The starting design is a 65-residue minibinder that lays its first and fourth helices, and the loop after each, against a pyridoxamine 5'-phosphate oxidase N-terminal domain-containing protein from a Dehalococcoidia bacterium. All structures and binding effects described here are computed, and none has been measured.

Target sequence: MNYHEALPFLTRNHKGVISTNRPDGSTHSSIVVCGIYSDKPAFVSVYPKSQKILNLRRNPKCTLVSVTGDWRNYVVVEGLVSLTDYGNTDKEIMRTQLRETYMSCSDTPHPNWDEYDKAMVRQEATIVIIEPTRMYGLLR

Starting binder sequence: MSPEERLRAYRQAASAAWEILDNPTDDESVDEAVINKLPPEVRRIARRLLREGDPVEIFRYAVVL

This is the structural model for those sequences.
């Protein structure tokens, strides 16, 4: 499966499971509401001390499974994460990118962007972007 | 309760539910700590969202003001 085949599915399907690596080498898995940023799988984290974010800061390797609720279609993305946050990125760039990523993950604008922006700053939101290294799955 | 007050309560509940869904653990006391910070009427909504809710819908509303 190439990225051109996967991208339309990854754009439409928001139900995902991400697996990340704990310090002891065991796997942690969690659901994510995933979307696209700059044509790459992406999601927003509003809990920077969550296990997945702590794991990814330490080891950027992940596997994302994007799968439909009926299990008929799925894409697996193995990749390396880049994290965009207020510590490494200008506040105005964060505002724009967080809004774009939210819309991609949710298929809708936020009902109040000013409230969204303030919440993202308060929560120390992080944008997670996956650089794919392998992709496979089944698209019917 | 006004429509605006109901929406704020649902957003607060969704944000708490999303915090739990976003950081799964094997220690249920962590989840209870998140729920117990909420007003009582909001707690009921959050528990219902966790029991029956669609995580994508919970995410859409999960911005705490």

Along the binder's first helix, Arg11 pairs with the target's Glu115, Trp18 and Leu21 cover the target's Val33 and Ile31, and Ser15, Glu19 and Asp22 gather around the target's Tyr47. In the loop that follows, Asn23 meets the target's Ser50 and Gln51, and Pro24 its His28 and Ser30. From the fourth helix onward, binder residues Pro55, Val56, Phe59, Arg60 and Val63 span a surface running from the target's Ile31 and Val33 to its Tyr102, Ser106 and Tyr116. Each variant makes one change to the running best, which at first is this design.

The first variant changes Glu19 to Ile, where the glutamate lies against the target's Tyr47. By the model, it is about as likely to bind as the start, and it is set aside. Isoleucine rests on the same ring, while nearby contacts shuffle and binder Ser15 loses its hydrogen bond to that tyrosine. In this setting the acidic group appears dispensable.

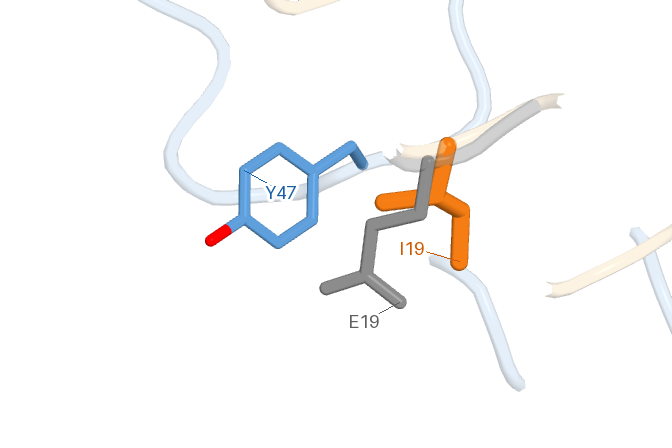
Glu19 to Ile beside the target's Tyr47, with the old side chain gray, the new one orange and target residues blue, as in all the close-ups. Each close-up shows one of several predicted models, with close polar atoms joined by dashes; only those that persist from model to model count as bonds in the text.

Binder Asp54, a loop residue that only grazes the target's Lys15, is changed to Ser. The predicted likelihood of binding hardly moves, so aspartate stays. Serine finds no lasting partner, and binder Asn23 and Pro24 lose hydrogen bonds. The aspartate's loose approach to the lysine probably contributes little.

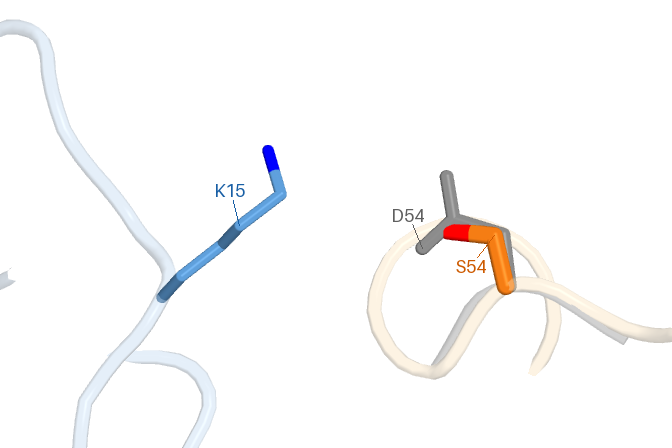
Asp54 to Ser, with the target's Lys15.

Near the binder's C-terminus, Val64 to Tyr replaces a side chain that just brushes the target's Ala119. The model finds this variant more likely to bind, and it becomes the running best. Tyrosine settles against the target's His110 and Pro111, and binder Trp18 gains contact with the target's Ile31, although the Arg11 salt bridge disappears. Aromatic rings pack well on histidine and proline, and the larger residue plausibly reaches a surface that valine cannot.

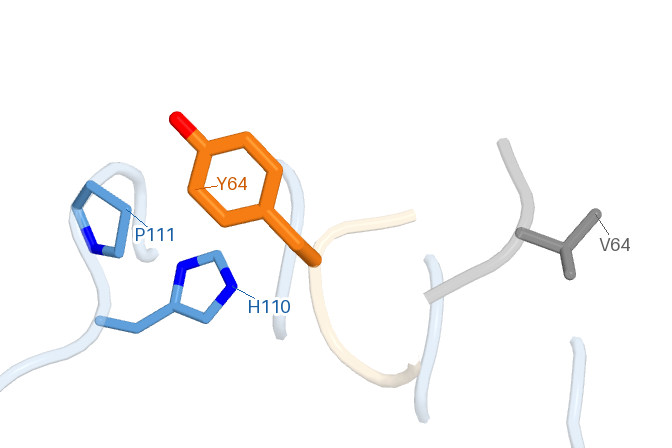
Val64 to Tyr, with the old binder laid onto the new pose and the target's His110 and Pro111 drawn.

Pro55 to Leu alters a residue of the fourth helix that sits on the target's Ile31. The result is less likely to bind, by the model, and is dropped. Leucine still touches Ile31, and binder Asp54 gains a salt bridge to the target's Lys15, but binder Trp18 loses its hold on Ile31. Proline's compact ring may let the two helices share this residue, and its rigidity may help start the helix.

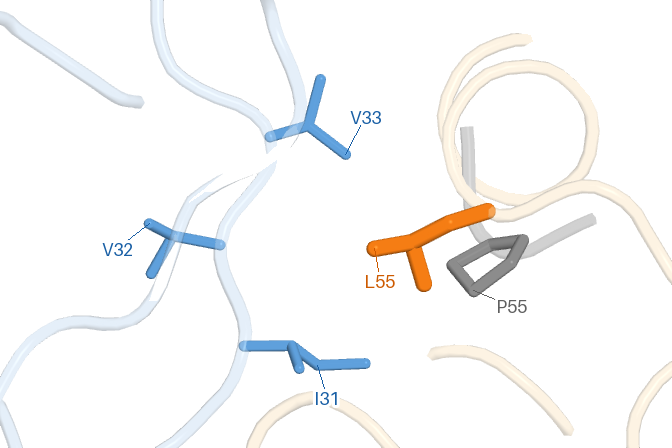
Pro55 to Leu, with the target's Ile31, Val32 and Val33.

Further along that helix, Arg60 hydrogen-bonds to the backbone of the target's Ser106. Changing Arg60 to Tyr leaves the modelled chance of binding about the same, and arginine is retained. The ring leans on Ser106 in place of the bond, while binder Val56 and Phe59 lose contact with the target's Val33 and Tyr102, respectively. Either kind of side chain seems acceptable here.

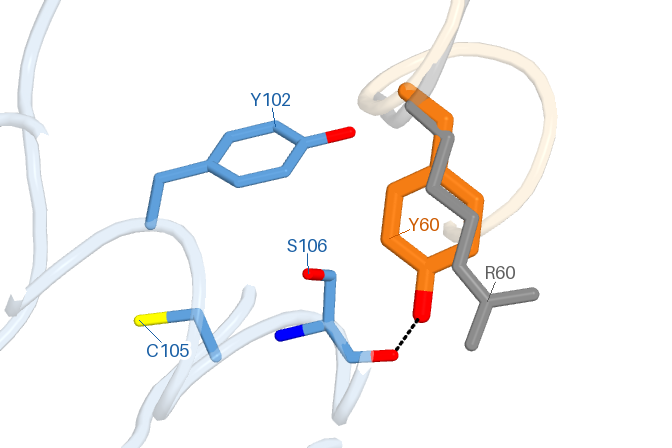
Arg60 to Tyr, with the target's Tyr102, Cys105 and Ser106.

Leu65 to Ile changes the binder's terminal residue, which lightly touches the target's Ala119 and Arg122. By the model, binding is neither more nor less likely, so leucine remains. Ile65 makes a backbone hydrogen bond with Arg122, and binder Phe59 and Arg60 pick up contacts too. Added contacts evidently need not add up to a better prediction.

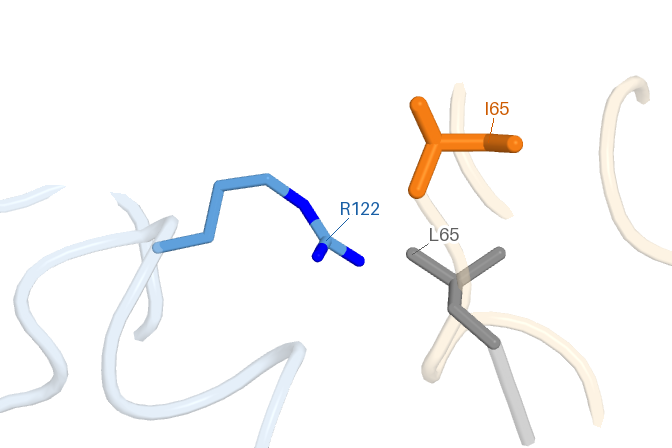
Leu65 to Ile near the target's Arg122, with the old binder laid onto the new pose.

Back on the first helix, Ser15 to Ala removes the hydroxyl from a residue that shares a backbone hydrogen bond with the target's Tyr47. The model rates the two designs about equally likely to bind, and serine stays. Alanine preserves the bond, which suggests that the hydroxyl is not essential.

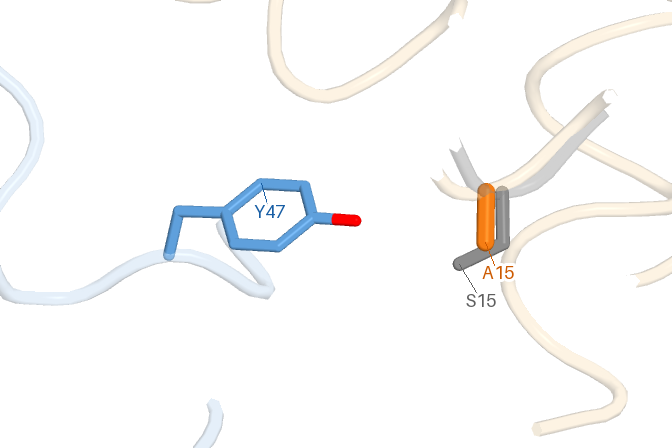
Ser15 to Ala, with the target's Tyr47.

Glu19 to Gln takes the charge off another binder residue touching the target's Tyr47, while keeping its shape. Predicted binding is essentially unchanged, and the variant is not carried forward. Glutamine lies on the ring as glutamate does, though binder Val63 and Tyr64 each lose a distant contact. The side chain's shape may count for more than its charge.

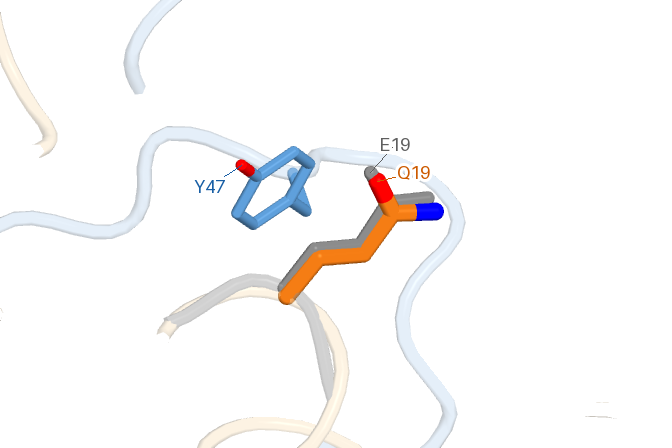
Glu19 to Gln, with the target's Tyr47.

Binder Asp22 rests against the target's Tyr47 and holds its Lys52 through both a salt bridge and a backbone hydrogen bond. With Asp22 to Arg, the design is far less likely to bind, by the model, and is discarded. No reliable pose emerges, so the new contacts are unknown. A likely cause is that a long, positive side chain now faces the lysine that a short acid had paired with.

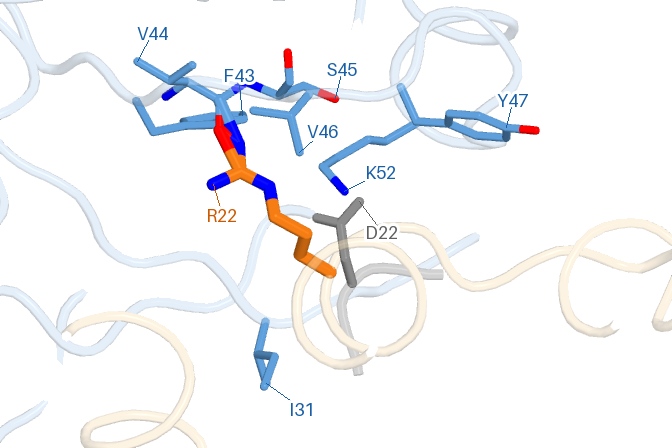
Asp22 to Arg, with target residues including Ile31, Val44, Tyr47 and Lys52.

Pro55 to Val tries a smaller branched side chain where proline meets the target's Ile31. The model judges binding less likely, and proline is kept. Valine touches Ile31 and a few contacts appear elsewhere, but binder Trp18 again leaves Ile31, and binder Asn23 and Pro24 lose hydrogen bonds. Leucine and valine fare alike, which points to proline's shape or backbone restraint as the useful property.

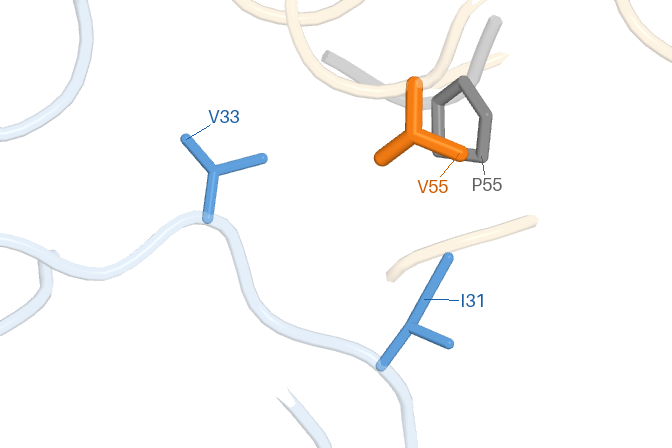
Pro55 to Val, with the target's Ile31 and Val33.

In the loop after the first helix, Pro24 nestles against the target's His28 and Ser30, with a backbone hydrogen bond to the histidine. Pro24 to Tyr gives a variant that is less likely to bind, by the model, and it goes no further. Tyrosine makes no consistent contact with the target, and binder Trp18 slips off the target's Ile31. The site probably suits a compact residue that stiffens the loop.

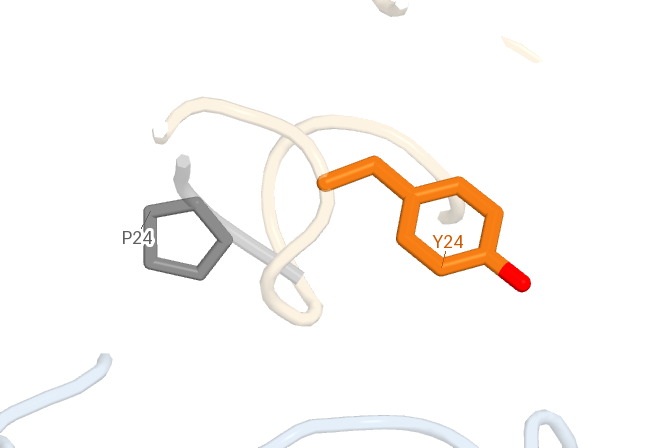
Pro24 to Tyr, with the old binder laid onto the new pose and no target residue near enough to draw.

Ala62 to Ser adds a hydroxyl to a residue in the binder's fourth helix that has no stable contact with the target. Binding becomes more likely, by the model, and this variant takes over as the running best, carrying Tyr64 with it. Serine has no stable target contact either, so the contacts do not explain the gain.

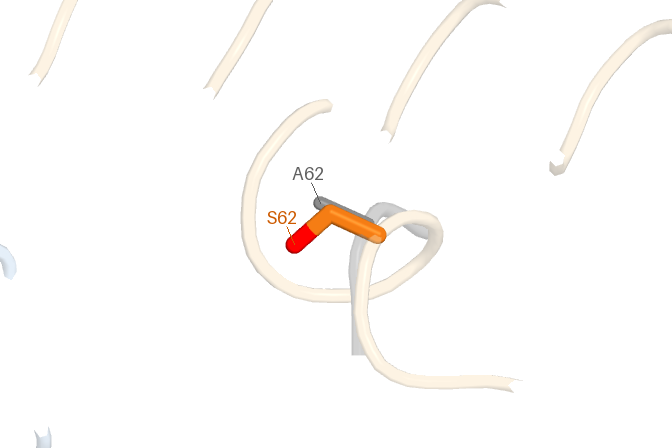
Ala62 to Ser, with no target residue near enough to draw.

Pro24 to Glu puts an acid in place of the ring that lies on the target's His28 and Ser30. The model makes this variant far less likely to bind, and it is rejected. Yet glutamate touches both residues, hydrogen-bonds to Ser30 and forms a salt bridge with the target's Lys52. Meanwhile binder Trp18 loses the target's Ile31, as it does with Tyr24, and binder Asn23 loses its bond to the target's Gln51. New polar contacts apparently cannot replace the loop geometry that proline supplies.

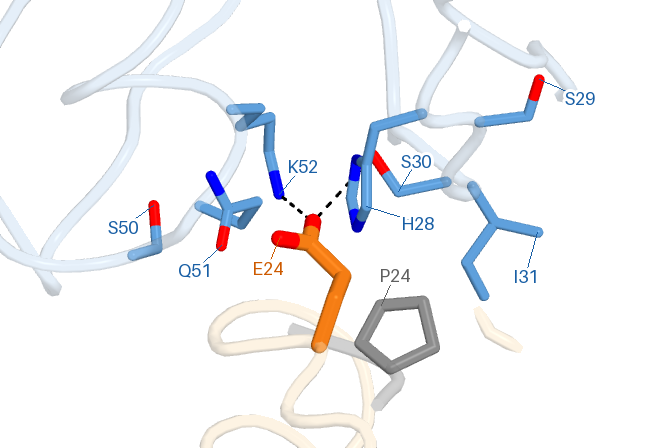
Pro24 to Glu, with target residues including His28, Ser30, Gln51 and Lys52.

Glu19 to Ile is now tried in the design containing Ser62 and Tyr64, where glutamate still lies on the target's Tyr47. This time the variant is far less likely to bind, by the model, and glutamate stays. Isoleucine leaves Tyr47 and only skims the target's Gln123. Despite a few gains elsewhere, binder Ser15 and Val63 lose backbone hydrogen bonds and Trp18 loses the target's Ile31. The same change made little difference in the starting design, so its effect seems to depend on the rest of the binder.

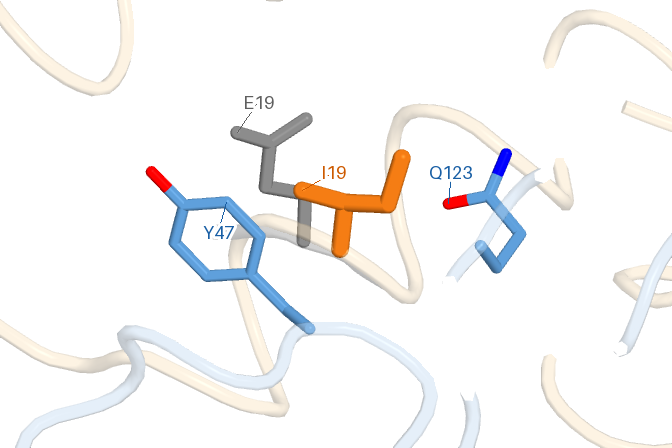
Glu19 to Ile, with the target's Tyr47 and Gln123.

Glu19 to Trp offers the target's Tyr47 a large aromatic neighbor in place of the glutamate. The modelled likelihood of binding falls, and the change is not kept. Tryptophan does pack against the tyrosine, but binder Asn23, Pro24 and Val63 all lose hydrogen bonds. Its bulk may shift the binder enough to disturb both ends of the interface.

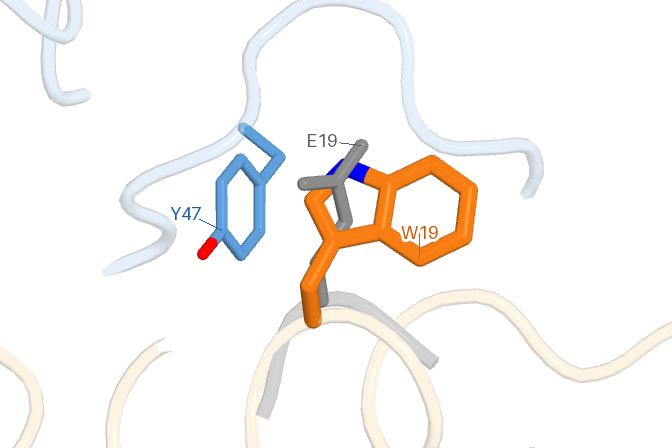
Glu19 to Trp, with the target's Tyr47.

Val56 to Met lengthens a binder side chain that contacts the target's Lys15 and Val33. By the model, this variant is far more likely to bind, and it becomes the running best. Methionine keeps Val33 and exchanges Lys15 for the target's His14. At the binder's tail, Tyr64 gains the target's Glu115, while Leu65 forms a backbone hydrogen bond with Glu115 and packs against the target's Ala119. The flexible, nonpolar chain probably fills the space between His14 and Val33 better, which may also help seat the tail.

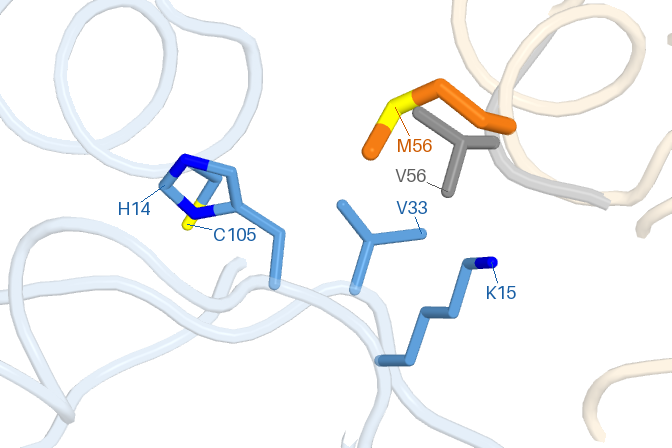
Val56 to Met, with the target's His14, Lys15, Val33 and Cys105.

Leu65 to Tyr replaces a residue that now lies against the target's Glu115, Lys118, Ala119 and Arg122, with its backbone bond to Glu115. The variant is less likely to bind, by the model, so leucine is retained. Tyrosine is left with a backbone hydrogen bond to Arg122, and although binder Ser62 gains one to the target's Gln123, Val63 loses its bond to the target's His110. The ring seems to fit this helical surface less well than an aliphatic side chain.

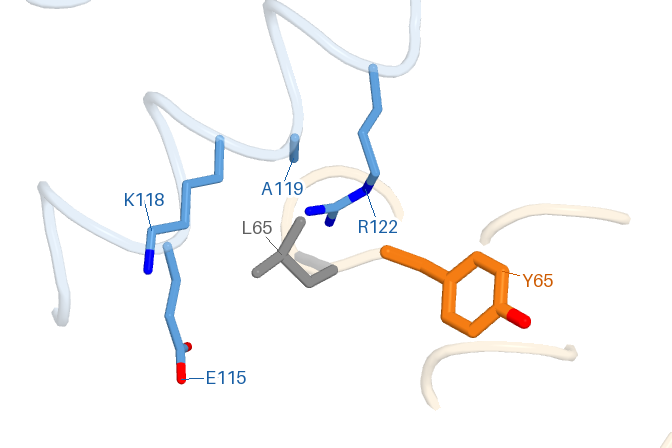
Leu65 to Tyr, with the target's Glu115, Lys118, Ala119 and Arg122.

The best design overall carries Val56 to Met, Ala62 to Ser and Val64 to Tyr. By the model, it is far more likely to bind than the start, and its interface is predicted with confidence.

Final binder sequence: MSPEERLRAYRQAASAAWEILDNPTDDESVDEAVINKLPPEVRRIARRLLREGDPMEIFRYSVYL

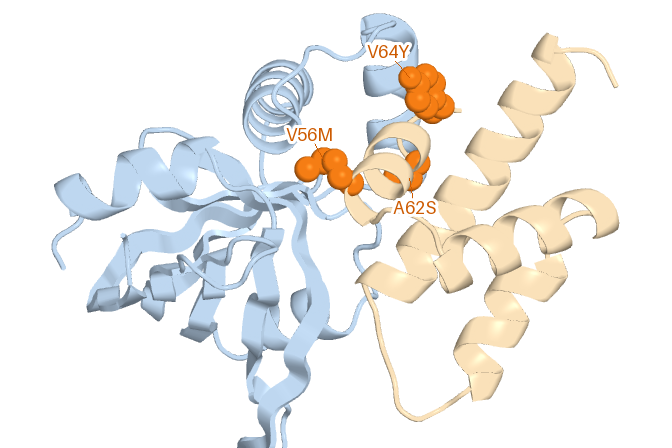
The whole final complex, with the target pale blue, the binder pale orange and the side chains that differ from the start as orange spheres.

The predictions favor a binder that covers the target's Ile31 and Val33 with nonpolar side chains: Trp18, a compact Pro55, Phe59 and a long, flexible Met56 that also reaches the target's His14. On one side of this patch, they favor the acidic Asp22 opposite the target's Lys52, Pro24 against its His28 and Ser30, and a slender polar residue such as Glu19 on its Tyr47. On the other side, they favor binder Val63 against the target's Tyr102, Tyr116 and Met120, an aromatic residue at position 64 on its His110 and Pro111, and an aliphatic one at position 65 along its helix from Glu115 to Arg122. Serine is preferred to alanine at binder position 62, for reasons the contacts do not reveal, while positions 15, 54 and 60 tolerate the replacements tried. The predictions argue against arginine at binder position 22, replacing the proline at 24 or 55, isoleucine or tryptophan at 19 once Ser62 and Tyr64 are present, and tyrosine at 65.